Minibinder design against a halobacterial ribosomal-protein-alanine N-acetyltransferase

The target is a ribosomal-protein-alanine N-acetyltransferase from Halobacteria, or possibly one domain of it. The binding site spans several β-strands, their neighboring loops and parts of nearby helices, with a mix of aromatic and charged side chains.

Target sequence: MTTIPAGDRGDVHVRQAVQADLLAVLRIERASFDQPWPFSAFERYLGEPGFLVATDGGPDGYVTEDQSSESVLGYVVANLVPNHGQPFGHVKDIAVHPDYRGEGVGRKLLERALRVLEIHGAQSVKLEVRASNERALSLYRDFGFEYLRTVPRYYDDDEDALILVVDLDAE

Starting 72-residue minibinder: DSEEEREARALMERLLDLVERGDYDEDEAWAIVEEILATLRSPEARRRLRERYRDIPDFAPPNFFLGEPGHN

The two are predicted to dock like this:
Amino acid sequence: MTTIPAGDRGDVHVRQAVQADLLAVLRIERASFDQPWPFSAFERYLGEPGFLVATDGGPDGYVTEDQSSESVLGYVVANLVPNHGQPFGHVKDIAVHPDYRGEGVGRKLLERALRVLEIHGAQSVKLEVRASNERALSLYRDFGFEYLRTVPRYYDDDEDALILVVDLDAE
Amino acid sequence: DSEEEREARALMERLLDLVERGDYDEDEAWAIVEEILATLRSPEARRRLRERYRDIPDFAPPNFFLGEPGHN
């Protein structure tokens, strides 16, 4: 069996998460993190336009009628924060199934989340990230995220968080 | 409930009063978040605080603090 070369996948589709996706989302979360979110945390975001999954629905965008045959490759949880009429997007969680990392799935999820947040009125998007997560920091910098502030001992293991921001309405 | 948890709740109420005004100083709000984190070191106690305040209006920075810590 010939292996597929490294690089971006052509068969990744991004869509809004639905109830049926939550078990797969939770499995990815538990496989990815020492302190995974509980199921109820994900349930809270169902229906948010920024709660998205990446699936293997095919490269031409043609979706089969039976979405239950899709595999969830990753997800992003983001929401719109109204902020007294100055709304911003908040990316709260993003993960890619371990078997599909390094194939551009996380980048596609983030790109779509930023677009969705902008369409829904976000003027900027903010996120927190572990200060030690150099790979994530590199990804966010590629999307134009800039350093805003450090929050000391933000994580349960006392690691600092960096708060990053990207302006969507610079024009 | 411990003395630390009572102190953290008092700080949380100050934070909410501050951010509810709409013209608050964001640095002041984040300073309160940092004080809450310095006061409440137990993950279980932090989880209890988040659950107590899970239904408040969406404001920064409470929104950054009140969910589960993100995995970005």
């Amino acid at each position: 069996m010939t292996t597929i070369p490294a690089g971006d996948r052509g068969d990744v589709h991004v869509r809004q998460a639905v109830q049926a996706d939550l078990l797969a989302v939770l499995r990815i979360e538990r496989a990815s993190f020492d302190q995974p979110w509980p199921f109820s945390a994900f349930e809270r975001y169902l229906g948010e336009p920024g709660f998205l999954v990446a699936t293997d629905g095919g490269p031409d965008g043609y979706v089969t009628e039976d979405q239950s045959s899709e595999s969830v490759l990753g997800y992003v949880v983001a929401n719109l924060v109204p902020n007294h009429g100055q709304p911003f997007g908040h990316v709260k969680d993003i993960a890619v199934h371990p078997d599909y990392r390094g194939e551009g799935v996380g980048r596609k999820l983030l790109e779509r989340a930023l677009r969705v947040l902008e369409i829904h009125g976000a003027q900027s998007v903010k996120l927190e990230v572990r200060a030690s997560n150099e790979r994530a920091l590199s990804l966010y910098r590629d999307f134009g995220f800039e350093y805003l502030r450090t929050v000391p001992r933000y994580y349960d293991d006392d690691e600092d968080a960096l708060i990053l921001v990207v302006d969507l309405d610079a024009e | 409930d411990s003395e630390e948890e009572r102190e953290a709740r008092a700080l949380m109420e100050r934070l909410l009063d501050l951010v509810e005004r709409g013209d608050y100083d964001e640095d002041e709000a984040w300073a309160i978040v940092e004080e809450i984190l310095a006061t409440l070191r137990s993950p279980e106690a932090r989880r209890r605080l988040r659950e107590r305040y899970r239904d408040i209006p969406d404001f920064a920075p409470p929104n950054f603090f009140l969910g589960e810590p993100g995995h970005n």

All structures and binding effects here come from computation, not measurement. Each variant is made from and compared with the baseline, the best design up to that point.

1. D27E+E34L changes the binder's second helix, where Asp27 forms a salt bridge with the target's Arg149 and Glu34 rests on its Pro152. The variant is predicted to bind worse and is dropped. Glu27 keeps the bridge, while Leu34 only grazes Pro152. The extra hydrophobicity apparently buys no packing, though either substitution could be responsible.

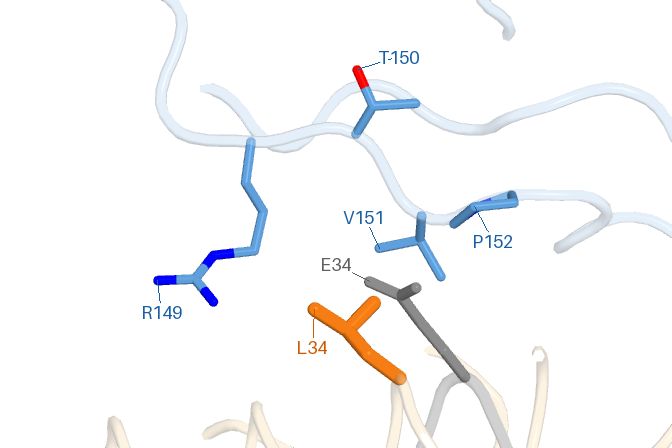
E34L beside Arg149, Thr150, Val151 and Pro152, with the old side chain gray, the new one orange and target residues blue. In every panel, a dashed line is a polar contact in that particular model; a bond that most other predictions lack is treated as absent in the text.

2. E20V+R41Q replaces the binder's Glu20, a first-helix residue that brushes the target's His84, and Arg41, a loop residue lying against the target's like-charged Arg153. The pair compromises predicted affinity and is not kept. Gln41 hydrogen-bonds to Arg153, but Val20 makes no lasting contact, and the binder's Phe64 leaves the target's Phe88 and Lys126. That lost packing may outweigh any relief of charge repulsion.

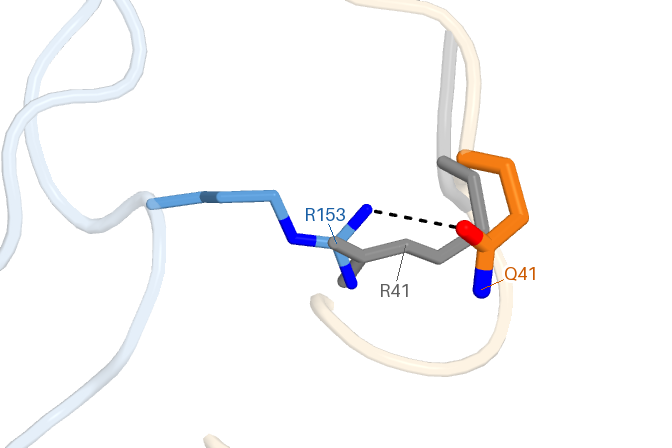
R41Q near the target's Arg153, with the old binder laid onto the new pose.

3. R14E+L16A alters two first-helix binder residues with no steady hold on the target. The result is a weaker predicted hit, so the baseline stands. Neither new residue makes contact, yet the pose shifts and the binder's Phe64 loses the target's Phe88 and His90. The effect is presumably indirect, perhaps through the binder's own fold.

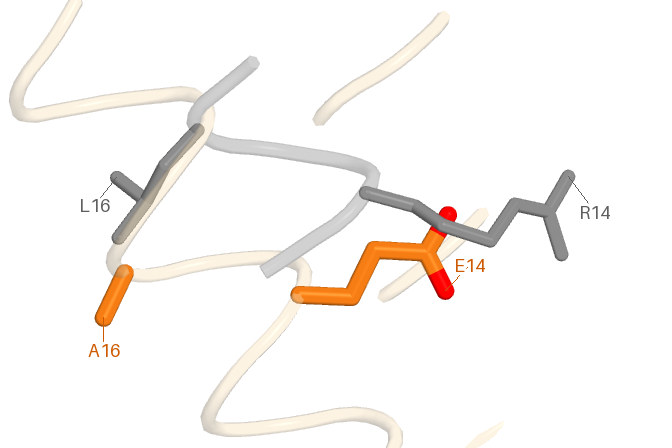
R14E and L16A, with no target residue close enough to draw.

4. D58Y+E68R removes two acidic loop residues from the binder: Asp58, against the target's Pro82, and Glu68, against its Trp37. When the pair is modeled, the complex is strongly destabilized, and the variant is discarded. No reliable binding arrangement emerges. Tyrosine's bulk or the charge reversal could be at fault, but there are no dependable contacts to judge by.

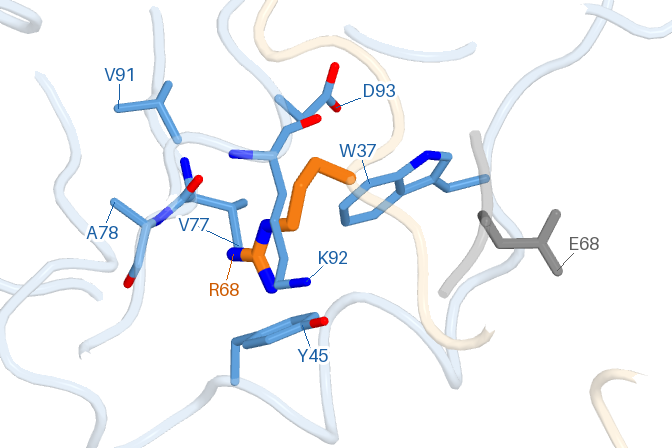
E68R laid onto the earlier design's pose, near the target's Trp37, Tyr45, Lys92 and Asp93.

5. D55N+L66F changes two binder loop residues that do not consistently touch the target. The variant is predicted to bind about as well, and the baseline is retained. Both new side chains also stay off the target, which probably explains the tolerance. Contacts gained elsewhere, including a hydrogen bond from the binder's Asp58 to the target's Asn79, bring no clear advantage.

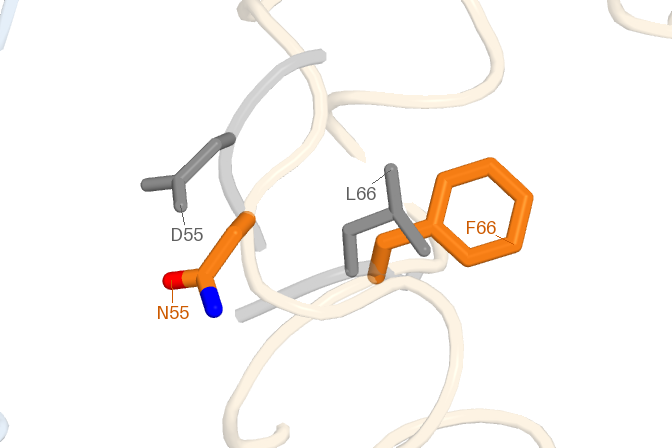
D55N and L66F, with no target residue within drawing range.

6. V19P+R46V replaces the binder's Val19, whose backbone hydrogen-bonds to the target's His84, and Arg46, which skims the target loop from Arg153 to Asp156. These substitutions lower computed affinity and are set aside. Pro19 loses the bond, Val46 just reaches Arg153, and the binder's Glu34 and Pro43 slip off the target's Pro152 and Asp156. Proline may distort the first helix, and β-branched valine is a poor fit for the third.

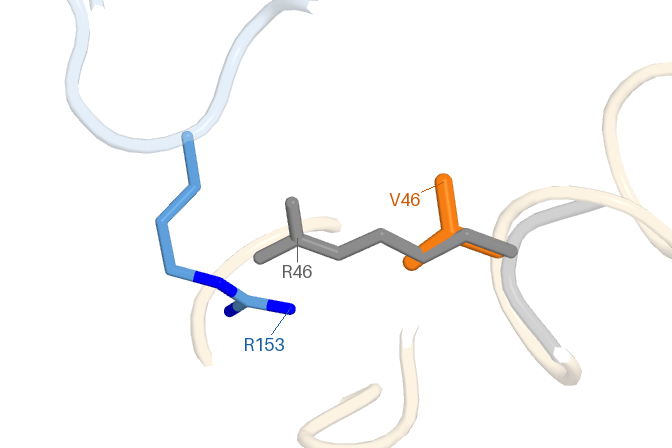
R46V by the target's Arg153, with the old binder laid onto the new pose.

7. H71M+N72L changes the binder's last two residues. His71 hydrogen-bonds to the target's Glu29 and Gln35 backbone and nestles against Phe33, Trp37 and Asp93; Asn72 bonds to the backbone of the target's Val91 and Glu128 and rests on Tyr140. This binder is a weaker hit in the prediction and is not adopted. The pose shifts, with Met71 against the target's Ser32, Phe33 and Arg101, and Leu72 against its Ile94, Ala136, Leu139 and Tyr140. Hydrophobic packing and new backbone bonds seem unable to replace the polar side chains' hydrogen bonds.

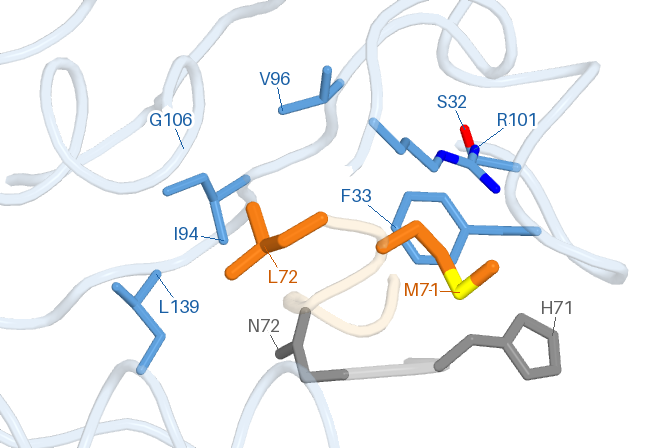
H71M and N72L among the target's Ser32, Phe33, Ile94, Arg101 and Leu139, with the old binder laid onto the new pose.

8. L37A+G70S shortens the binder's Leu37, which sits on the target's Tyr154, and adds a side chain at Gly70, lightly touching the target's Trp37, Lys92, Asp93 and Tyr155. The modeled complex is destabilized, and the baseline stays. Ser70 hydrogen-bonds to the target's Glu128 and Tyr154, while Ala37 meets Pro152 and Arg153 instead of Tyr154. The binder's Phe64 also leaves the target's Phe88 and Lys126, so the added bonds probably cost too much packing.

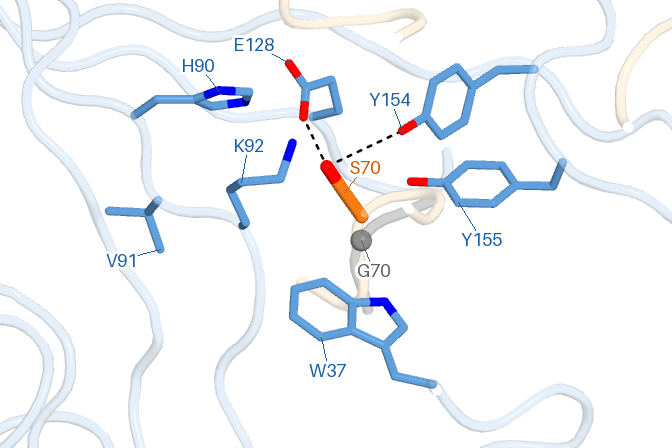
G70S amid the target's Trp37, His90, Lys92, Glu128, Tyr154 and Tyr155.

9. R41Q+N72E replaces the binder's Arg41, next to the target's Arg153, and Asn72, bonded to the target's backbone. The variant is expected to bind worse and is dropped. It takes a different pose, with Gln41 off the target and Glu72 merely grazing the target's Arg135. Glutamate lacks asparagine's side-chain hydrogen-bond donor, which may unseat the tail, although R41Q could contribute.

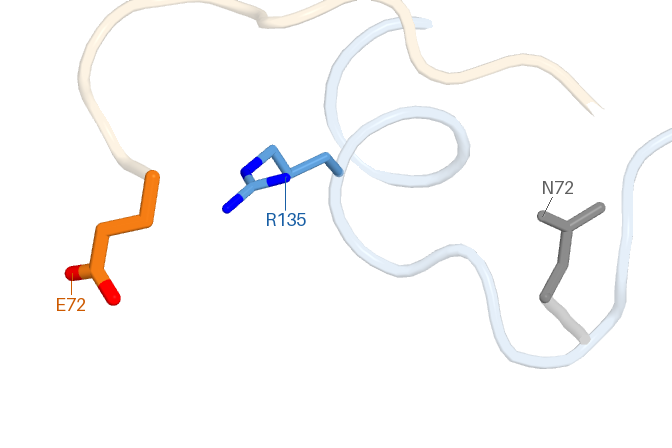
N72E near the target's Arg135, with the old binder laid onto the new pose.

10. P43E+D58Y changes the binder's Pro43, packed against the target's Asp156, and Asp58, against its Pro82. The pair severely compromises predicted affinity and is discarded. The model finds no convincing placement. Glu43 could repel Asp156, but D58Y is shared with variant 4, making the bulky tyrosine a suspect even though it is never tried alone.

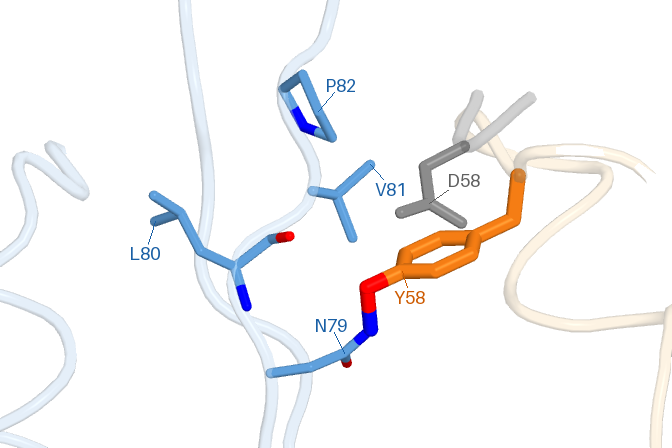
D58Y beside the target's Asn79, Leu80, Val81 and Pro82.

11. E34D+H71R shortens the binder's Glu34, on the target's Pro152, and replaces His71, held among the target's Glu29, Phe33, Trp37 and Asp93. The predicted hit is far weaker, leaving the baseline unchanged. The bound arrangement is too uncertain to read. Arginine may be too long for the histidine's pocket, or aspartate too short to reach Pro152.

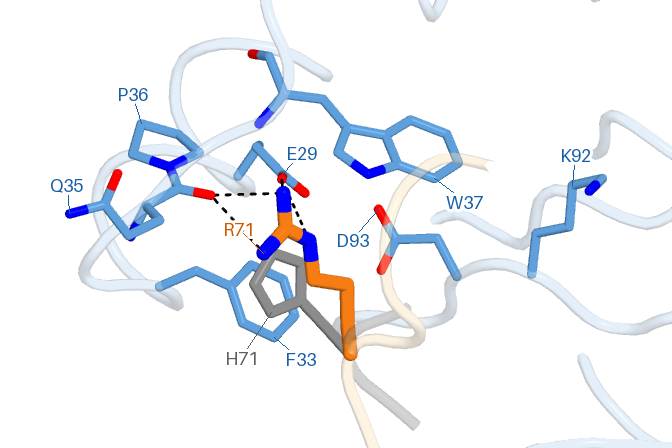
H71R among the target's Glu29, Phe33, Gln35, Trp37 and Asp93.

12. I56S+L66F alters two binder loop residues without steady target contacts. When it is modeled, the complex is stabilized, and this variant becomes the baseline. Neither new residue engages the target, but the binder's Pro69 gains packing on the target's Tyr154, Asn72 on its Val91, and the Glu20 backbone a bond to its His84. The loops may settle more favorably. Variant 5 also has L66F and shows no gain, which hints at I56S without isolating it.

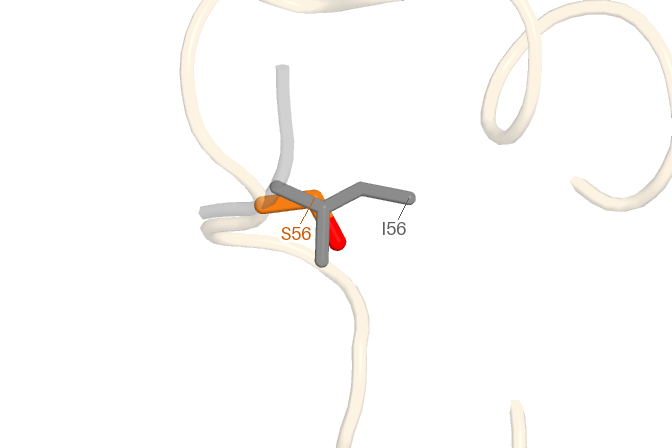
I56S, with no target residue near enough to show.

13. L16A+A38S changes the binder's Leu16, which is off the interface, and Ala38, in light contact with the target's Arg153. The variant is predicted to bind worse than the new baseline and is not kept. Ala16 stays off the target and Ser38 still only brushes Arg153, while the binder's His71 loses a backbone bond to the target's Lys92. As in variant 3, trimming Leu16 may loosen the binder's internal packing.

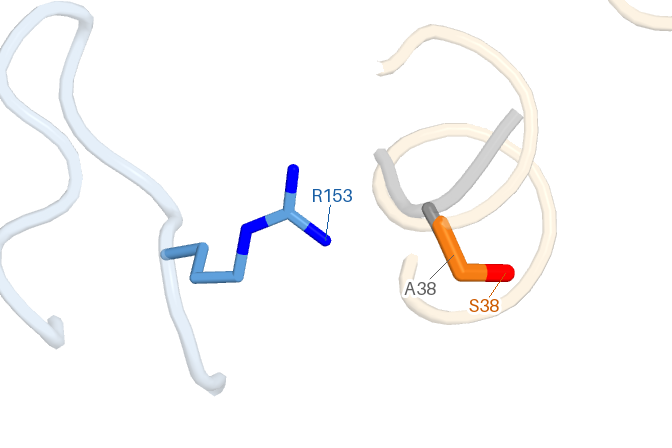
A38S next to the target's Arg153.

14. D27Q+E68I neutralizes the binder's Asp27, salt-bridged to the target's Arg149, and Glu68, whose backbone bonds to the target's Lys92. Computed affinity suffers, so the baseline holds. Gln27 manages only a hydrogen bond to Arg149, and Ile68 loses the Lys92 bond and scarcely meets the target's Trp37. Acidic residues probably suit these basic neighbors better, and new salt bridges from the binder's Arg46 and Arg50 do not compensate.

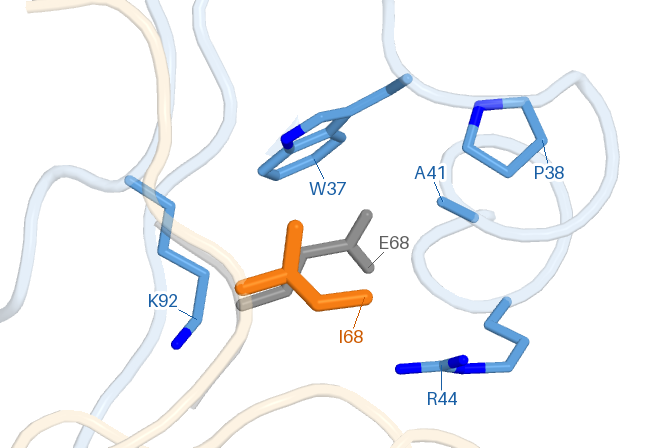
E68I near the target's Trp37, Pro38, Ala41, Arg44 and Lys92.

15. E26R+R41K reverses the charge of the binder's Glu26, which pairs with the target's Lys126, and keeps a positive charge at position 41, near the target's Arg153. This is a far weaker predicted hit and is discarded. No trustworthy complex forms in the model. Turning a salt bridge into a repulsion is the likelier cause, though the milder R41K is not tested separately.

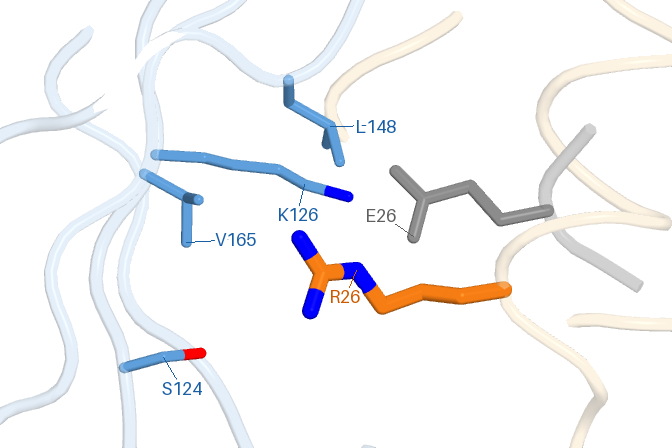
E26R by the target's Ser124, Lys126, Leu148 and Val165.

16. E34F+H71R replaces the binder's Glu34, which in this baseline bridges to the target's Arg149 as well as touching Pro152, and His71, in its pocket by the target's Trp37. The modeled complex is greatly destabilized, and the variant is dropped. The pose shifts: Phe34 lies on the target's Val151 and Pro152 without the bridge, and Arg71 pairs with its Glu29 and Asp93 but loses Trp37 and Gln35. Together with variant 11, this suggests that complementary charge cannot replace histidine's fit, although both variants also change Glu34.

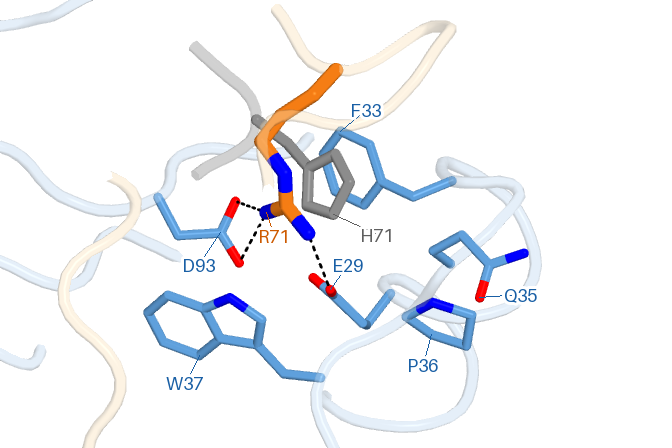
H71R with the target's Glu29, Phe33, Gln35, Pro36, Trp37 and Asp93.

17. D55N+P62L changes the binder's Asp55, in a loop, and Pro62, in the fourth helix, neither in lasting contact with the target. The variant is predicted to bind better and is carried forward. The new residues stay off the target, but the binder's Arg54 backbone and Phe59 now engage the target's Arg44, and Asn63 hydrogen-bonds to its Tyr45. Removing proline may let the helix reseat. D55N brings no gain in variant 5, but the background differs, so P62L cannot take sole credit.

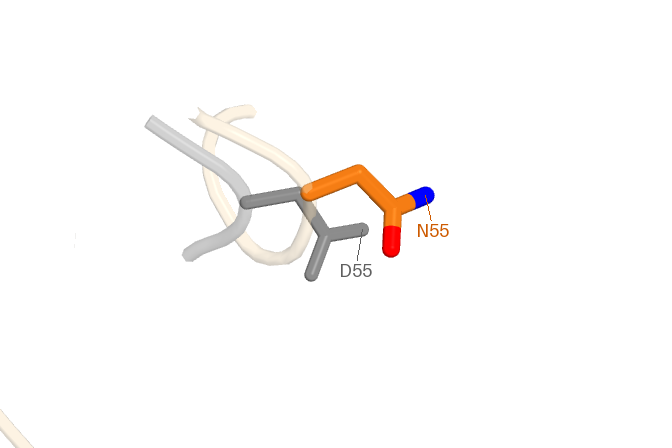
D55N, with no target residue close enough to appear.

The best design overall is variant 17, carrying D55N+I56S+P62L+L66F. It is predicted to bind far better than the start, with a confidently modeled interface.

Final sequence: DSEEEREARALMERLLDLVERGDYDEDEAWAIVEEILATLRSPEARRRLRERYRNSPDFAPLNFFFGEPGHN

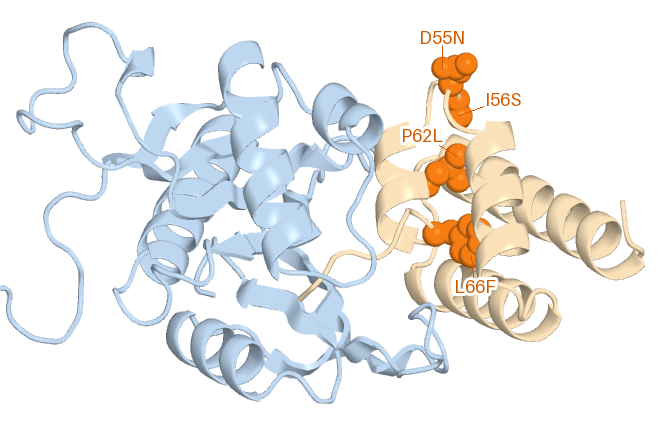
The final complex, with the target pale blue, the binder pale orange and side chains that differ from the start as orange spheres.

The predictions favor a binder with acidic residues at 26, 27 and 34, facing the target's Lys126 and Arg149. They favor large hydrophobic side chains alongside: Trp30 on the target's Arg149, Val151 and Ile163, Leu37 on its Tyr154, and Phe64 on its Phe88, His90 and Lys126. The tail does best with Glu68 and Pro69 at the target's Trp37, a compact, polar ring at His71 between the target's Glu29, Phe33, Trp37 and Asp93, and an amide at Asn72 bonding to the target's backbone and Tyr140. Backbone bonds from the binder's first helix to the target's His84 appear dispensable.

Because every variant pairs two substitutions, single-position rules remain inferences. The predictions argue against positive charge at binder positions 26, 68 and 71, tyrosine at 58, a hydrophobic tail tip and alanine at 16. They also give no support to replacing Arg41, despite its like-charged neighbor. What they favor is keeping the direct contacts and adjusting the non-contacting residues around the fourth helix.